User: The target is an S-protein homolog from Solanoideae.

Target sequence: MFALDLALVKSFEMHIVDALPNGASPLTIRCLDKDHDLGTQRINVSEEYKFTSPGGTLYTCYFYWNGNHKIFNVNDEQVGGCDSECYWKVQEDGFYFARRKDDRFGKLYPWN

Starting nanobody, numbered sequentially along the chain: EVQLVESGGGLVQAGGSLRLSCVASGITISDNALAWYRQPPGNERDWVATILGKYTRYADSVKGRFTVSRDNAKNTLYLQMNSLEPEDTATYYCWDYNSGIWGQGTLVTVSS

Co-folded model of the target and the binder:
């Protein structure tokens, strides 16, 4: 078998944090890959949606808030990539990423 | 208005080095995800490198030879290219993930 070292695609823990302004309406999130639909989640400001992936596939997440939406792959290797964990902060002006909770987050995407 | 202006391209012999610059205006690049792409003559644009905060990613073809960095005080993204090969010949573009804006490009020609 080409044991492959394909089987070495790293698992990761994805953290999506609602960092919207105080008093904001709930953030709606739906994440799925080619095999699994994790369903719709609604979280409030300062709350976190967390899921674990075995790796090897791209998770597309759909974000909705206050009439805004955005769709993107949360584990795109060309952009940030996930080692053991990934963090996205969802803010009023868009989406911020870090690999560790205490790292400085970098700004990627705006809302649509 | 967001603008990205590349410079530093030119003719260089194989094995040589060049440093490309991309000066940004209309955005502060310190927190943004930024990338270098290249377009070889007659081909499509290929991803080269991304910088996001302190994280960097590289295409396999350039790992160990190219380094992306930024100078926040000058609002400038750099690409240091070492050990250049003829297949590195391309127009090099910088790109801002947040605004979706491309620079106009700078041509690098590597002669044998």
């Amino acid at each position: 078998m080409f044991a492959l070292d394909l089987a070495l695609v790293k698992s990761f823990e994805m953290h999506i944090v609602d960092a919207l302004p105080n008093g904001a309406s709930p953030l709606t999130i739906r994440c799925l890959d080619k095999d699994h639909d994790l369903g719709t989640q609604r979280i409030n400001v300062s709350e976190e949606y967390k899921f674990t992936s075995p790796g090897g596939t791209l998770y597309t997440c759909y974000f909705y808030w206050n009439g805004n939406h955005k769709i993107f792959n949360v584990n795109d290797e060309q952009v940030g990539g996930c080692d053991s964990e990934c963090y996205w902060k969802v803010q009023e002006d868009g989406f911020y990423f870090a690999r560790r909770k205490d790292d400085r987050f970098g700004k990627l995407y705006p809302w649509n | 208005e967001v603008q990205l202006v590349e410079s530093g391209g030119g003719l260089v012999q194989a094995g040589g080095s060049l440093r490309l610059s991309c000066v940004a205006s209309g955005i502060t690049i310190s927190d943004n995800a930024l990338a270098w792409y290249r377009q070889p003559p007659g081909n499509e644009r290929d991803w080269v490198a991304t910088i996001l905060g302190k994280y960097t990613r590289y295409a396999d073809s350039v790992k160990g030879r190219f380094t992306v960095s930024r100078d926040n005080a000058k609002n400038t993204l750099y690409l240091q290219m070492n050990s250049l090969e003829p297949e590195d010949t391309a127009t090099y573009y910088c790109w801002d993930y947040n605004s979706g804006i491309w620079g106009q490009g700078t041509l690098v020609t590597v002669s044998s």

All structures and binding effects discussed here come from computation, not from measurement in a laboratory.

How does Y55E in the binder's CDR2 fare?

Model: It ranks far lower than the starting design. Y55 lies against the target's A98, R99 and D103, hydrogen-bonding to D103 and the R99 backbone. With glutamate, no reliable binding arrangement emerges, plausibly because the ring is gone and a negative charge now faces D103.

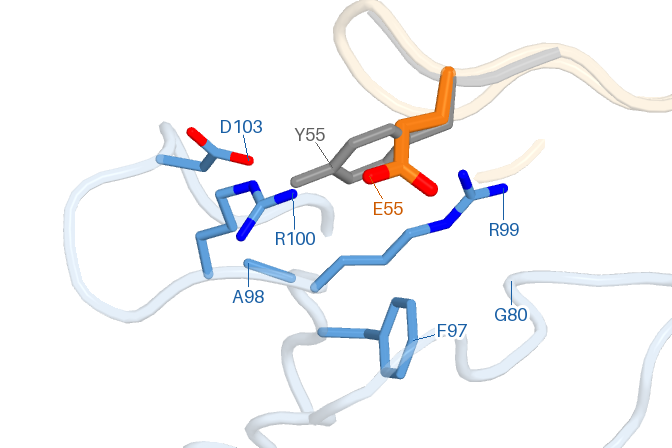
Y55E overlaid on the earlier pose near target A98, R99 and D103, with the old side chain gray, the new one orange and target residues blue. Throughout, dashed lines are the polar contacts of just the one model drawn; the text counts only contacts that most of the models share.

User: What about N32I in CDR1?

Model: By the score, it is far inferior. N32 only grazes the target's K107, yet isoleucine leaves the complex uncertain. So slight a contact does not explain the drop.

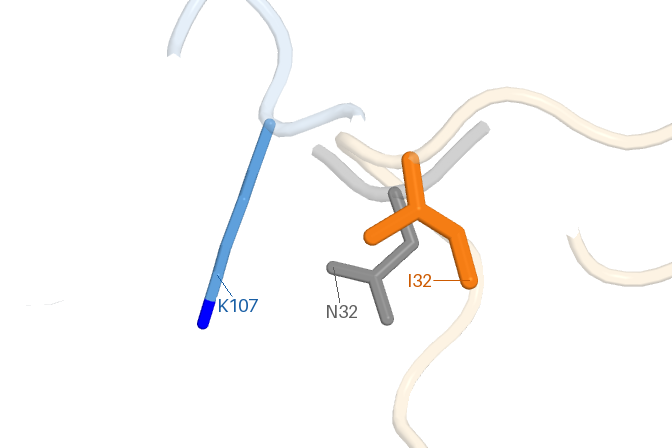
N32I beside target K107.

User: And G100D in CDR3?

Model: This one ranks higher and becomes the working design. Neither glycine nor aspartate touches the target consistently, so contacts offer no explanation. An effect on loop shape or overall charge is possible.

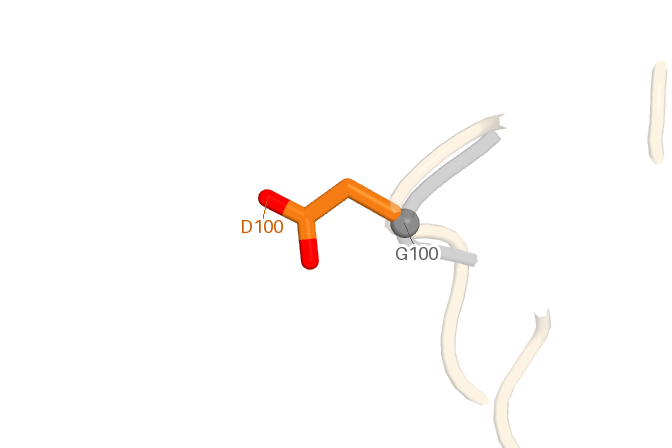
G100D, with no target residue close enough to draw.

User: With D100 in place, what does D31F do in CDR1?

Model: The design ranks much lower. D31 forms a salt bridge with the target's R104, and its backbone hydrogen-bonds to that of K107. Phenylalanine cannot pair with arginine's charge, which may be why the binder is no longer placed reliably.

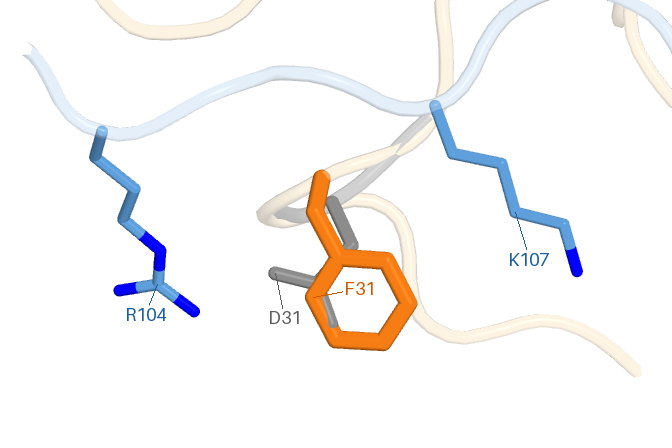
D31F overlaid on the earlier pose, with target R104 and K107.

User: How does N32D compare?

Model: It is far inferior to the working design by the score. Aspartate is about the size of asparagine and might seem to suit the target's nearby K107, but the model cannot settle on a complex. Matching size is evidently not enough.

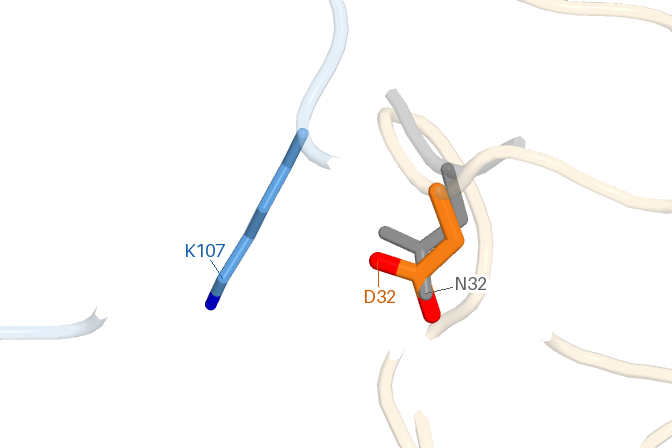
N32D next to target K107.

User: And N32Q?

Model: It ranks far lower. Glutamine keeps the amide on a longer side chain, yet the binding mode is uncertain. The faint contact between N32 and the target's K107 again cannot account for this.

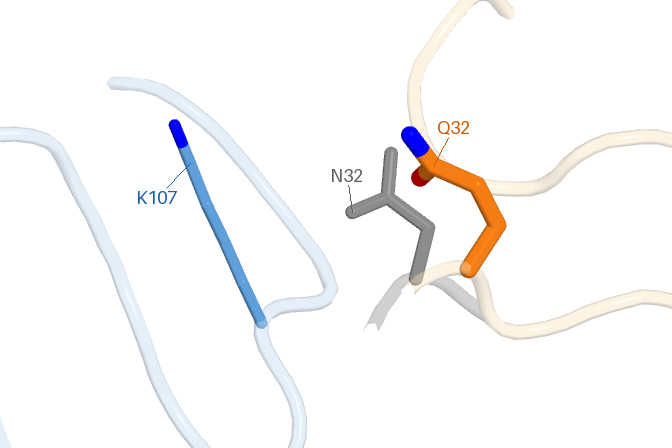
N32Q alongside target K107.

User: What happens with Y97M in CDR3?

Model: The score puts it far below the working design. The binder's Y97 rests against the target's V79, and methionine yields no dependable complex. A flexible chain may cover that hydrophobic spot less well than a broad, rigid ring.

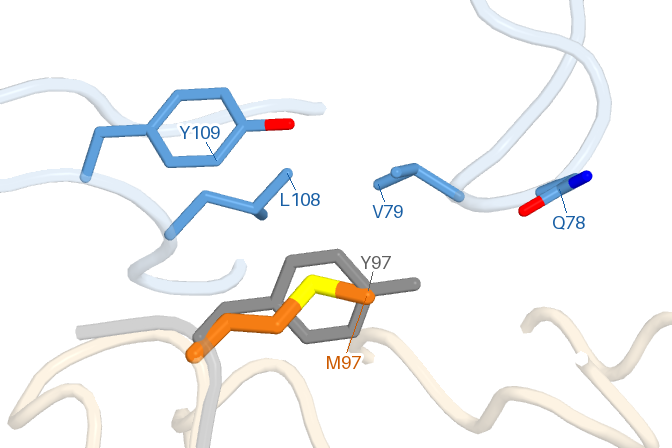
Y97M overlaid on the earlier pose, near target V79 and L108.

User: What about N32W?

Model: It is much inferior by the score. Tryptophan replaces a light brush against the target's K107 with no trustworthy arrangement. Since branched, acidic, longer and aromatic replacements all fare this way, asparagine may help shape CDR1, positioning its neighbors D31 and A33, which both hydrogen-bond to the K107 backbone.

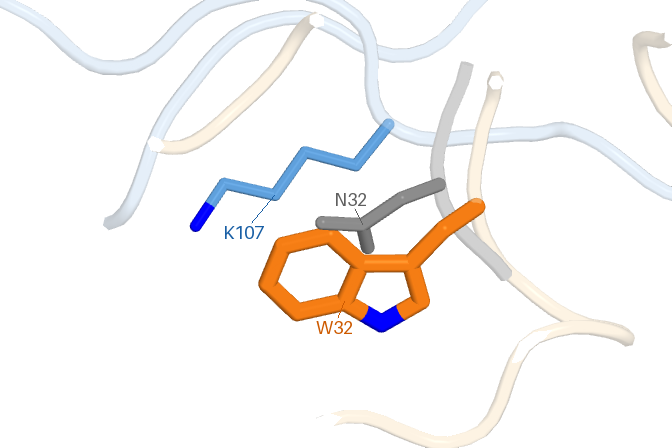
N32W near target K107.

User: How does N98Y in CDR3 do?

Model: It is far superior by the score and joins D100 in the working design. Before the swap, N98 hydrogen-bonds to the backbone of the target's L108. Y98 makes a backbone-to-backbone bond with L108, lies along the target's K107, L108, Y109 and P110, and hydrogen-bonds to the D93 backbone. Tyrosine seems to suit this stretch because its ring covers a broad surface while its hydroxyl can reach a polar partner.

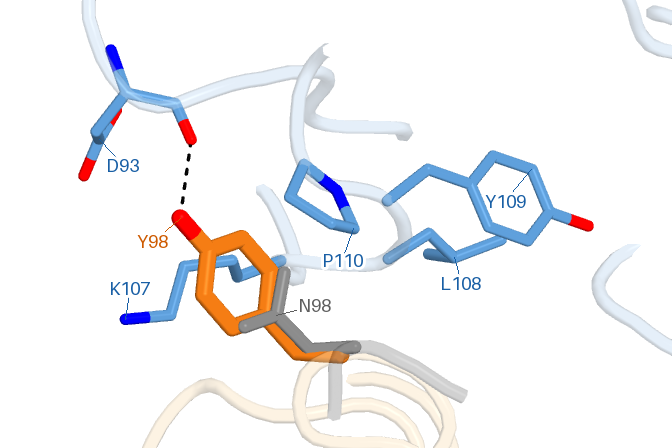
N98Y with target D93, K107, L108, Y109 and P110.

User: From that design, what does R57F in CDR2 give?

Model: A much lower rank. R57 forms a salt bridge with the target's E77, hydrogen-bonds to its backbone and leans against Q78 and G80. Phenylalanine removes a like charge near the target's R99, but can make neither polar link, which may explain why the complex becomes uncertain.

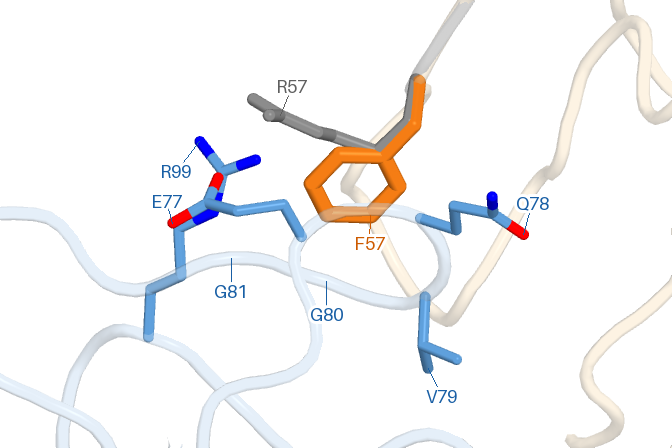
R57F overlaid on the earlier pose, near target E77, Q78, G80 and R99.

User: And T50A, also in CDR2?

Model: That design ranks far lower. T50 hydrogen-bonds to the backbone of the target's Q78 and nestles against V79. Alanine has no hydroxyl and less bulk, so it probably weakens both contacts, and no clear binding mode is predicted.

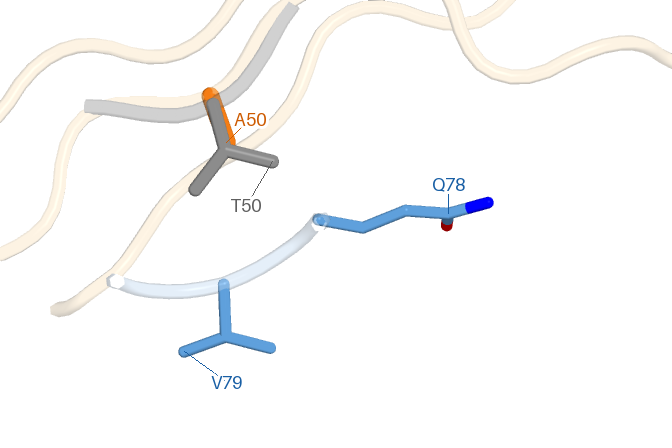
T50A overlaid on the earlier pose, with target Q78 and V79.

User: What does Y55G do?

Model: By the score, it is far inferior. Glycine just skims the target's R99, giving up tyrosine's packing and its hydrogen bonds to R99 and D103. Nearby, the binder's K54 loses its salt bridge with D103, while R57 loses its contacts with the target's Q78 and E77 backbone and gains a hydrogen bond to the G80 backbone. Tyrosine therefore appears to steady the surrounding loop too.

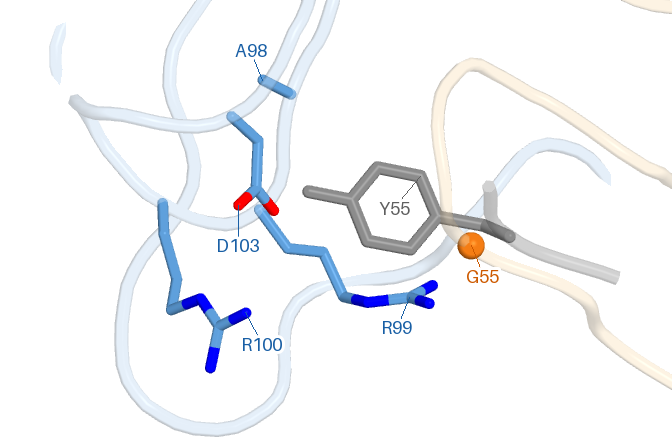
Y55G near target A98, R99 and D103.

User: And Y55F?

Model: It ranks lower, though the drop is not as large. Phenylalanine still rests on the target's R99, but both hydrogen bonds and the packing against A98 and D103 disappear. The binder's D31 and R57 also lose their contacts with the target's R104 and Q78, respectively. Taken with glutamate and glycine, this suggests that ring and hydroxyl both contribute.

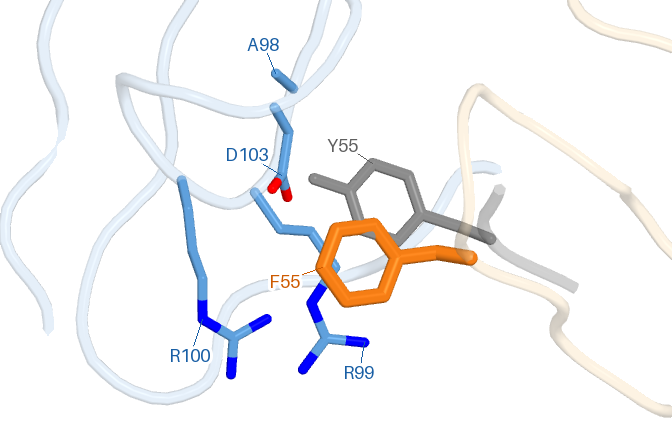
Y55F beside target A98, R99 and D103.

User: How does T50V fare?

Model: It is inferior by a wide margin on the score. Valine resembles threonine in shape and could still meet the target's V79, but its side chain cannot hydrogen-bond to the Q78 backbone. As with alanine, the complex is unresolved, pointing to the hydroxyl as the important feature.

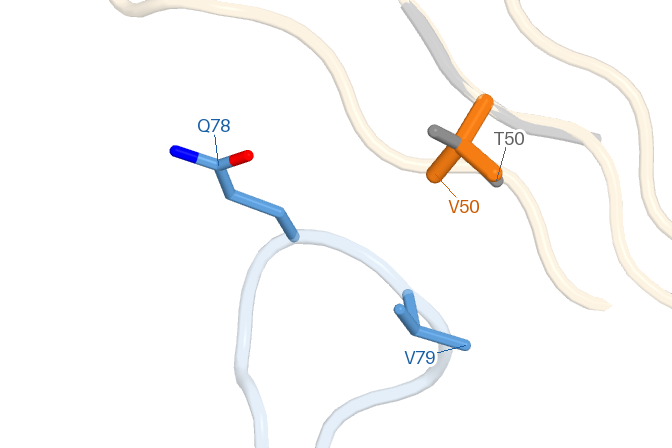
T50V overlaid on the earlier pose, beside target Q78 and V79.

User: What about Y98M?

Model: It ranks far below the working design. Methionine still meets the target's K107, Y109 and P110, but loses the D93 hydrogen bond and both the packing and the backbone bond with L108. The binder's D31 gains contact with K107, which does not compensate. Hydrophobic bulk alone seems insufficient here.

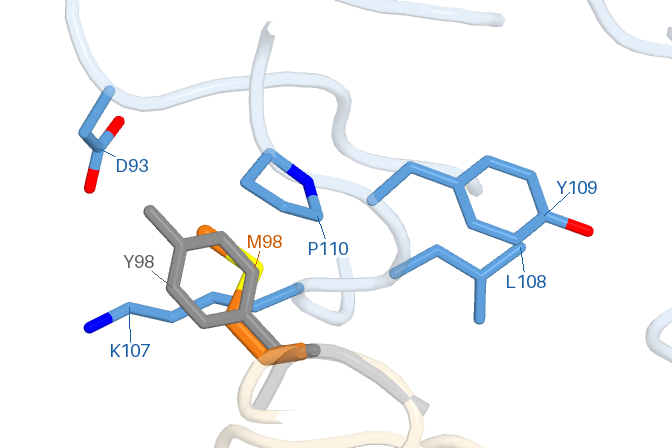
Y98M with target D93 and K107 through P110.

User: And Y98H?

Model: The score marks it as far inferior, and its placement is uncertain. Histidine has a ring and can hydrogen-bond, but is probably too short to lie along the target's K107 through P110 while reaching D93 as tyrosine does.

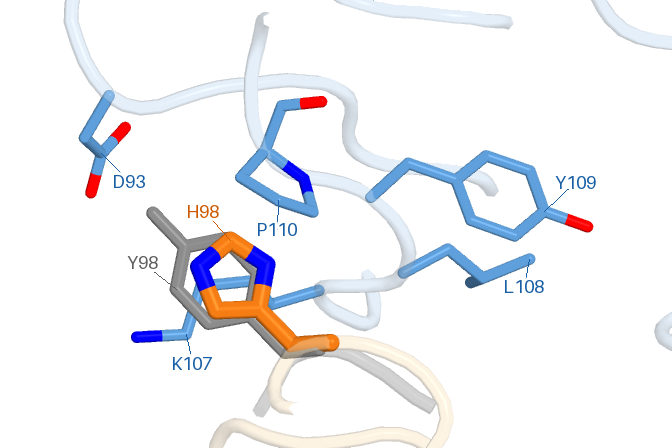
Y98H overlaid on the earlier pose, with target D93 and K107 through P110.

User: What does R57E give?

Model: It ranks much lower, with no dependable complex. Glutamate could complement the target's R99, but it trades the E77 salt bridge for likely repulsion. Together with phenylalanine, this suggests that pairing with E77 matters more than avoiding R99.

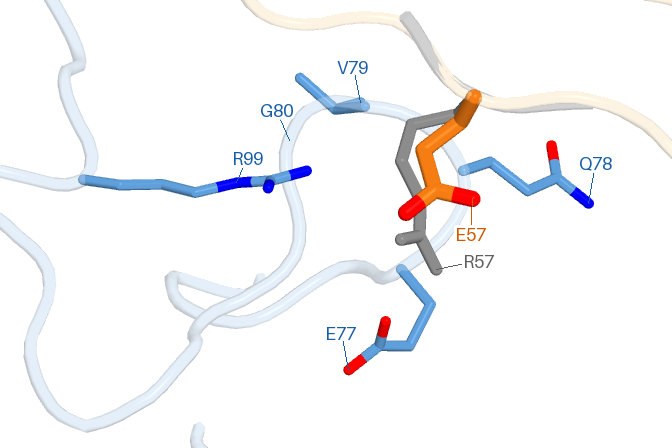
R57E overlaid on the earlier pose, near target E77 and R99.

User: How does L52R in CDR2 do?

Model: It is far inferior by the score. L52 sits in a hydrophobic patch formed by the target's V79, F97, G106 and L108. Arginine would probably bury a long, charged side chain there, and the model finds no convincing fit.

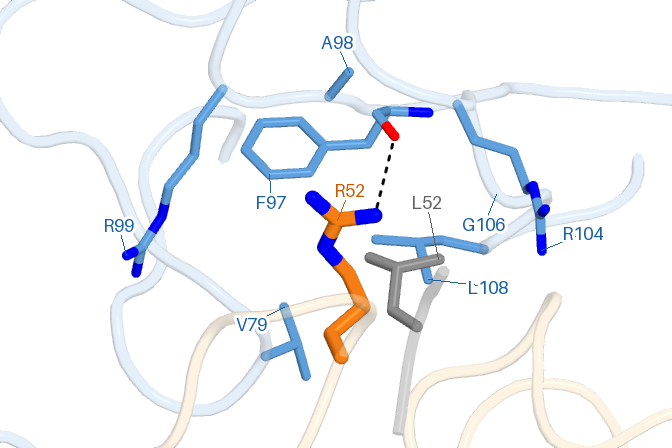
L52R overlaid on the earlier pose, among target V79, F97, G106 and L108.

User: Which design is best overall?

Model: The one carrying G100D and N98Y. It ranks far higher than the start, and its interface is predicted with confidence.

Final sequence: EVQLVESGGGLVQAGGSLRLSCVASGITISDNALAWYRQPPGNERDWVATILGKYTRYADSVKGRFTVSRDNAKNTLYLQMNSLEPEDTATYYCWDYYSDIWGQGTLVTVSS

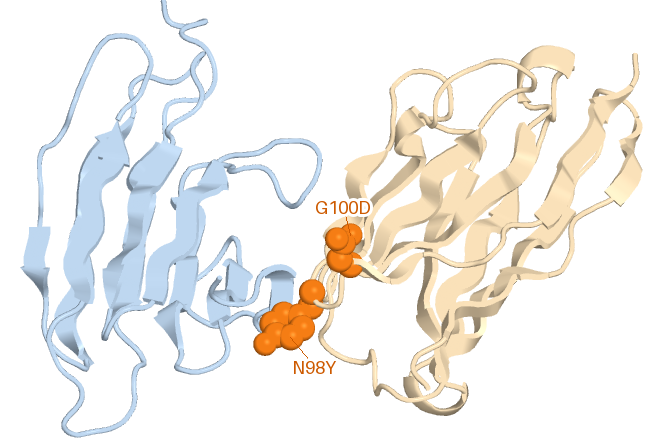
The whole final complex, with the target pale blue, the binder pale orange and the changed side chains as orange spheres.

User: What does this target want from a binder?

Model: The predictions favor a hydrophobic center surrounded by well-placed polar groups. At the center, the binder's L52 and Y97 cover the target's V79 and L108, with L52 also meeting F97. Tyrosine is favored at binder position 98, spanning the target's K107 through P110 and reaching D93, and at position 55, engaging the target's R99 and D103. Binder position 50 favors threonine, with a hydroxyl for the target's Q78 backbone.

Around these, the favored charges are the binder's D31 opposite the target's R104, and R57 opposite E77. The binder's K54 pairs with D103, W47 meets Q78 and A33 bonds to the K107 backbone, though no swap tests these positions. The binder's N32 and D100 are also preferred, for reasons the contacts do not reveal.

The predictions argue against putting a charge in the hydrophobic patch, removing or reversing the charges at binder positions 31 and 57, stripping the hydroxyl from T50 or Y55, replacing the interface tyrosines with smaller or more flexible residues, and assuming that a residue with little target contact is free to change.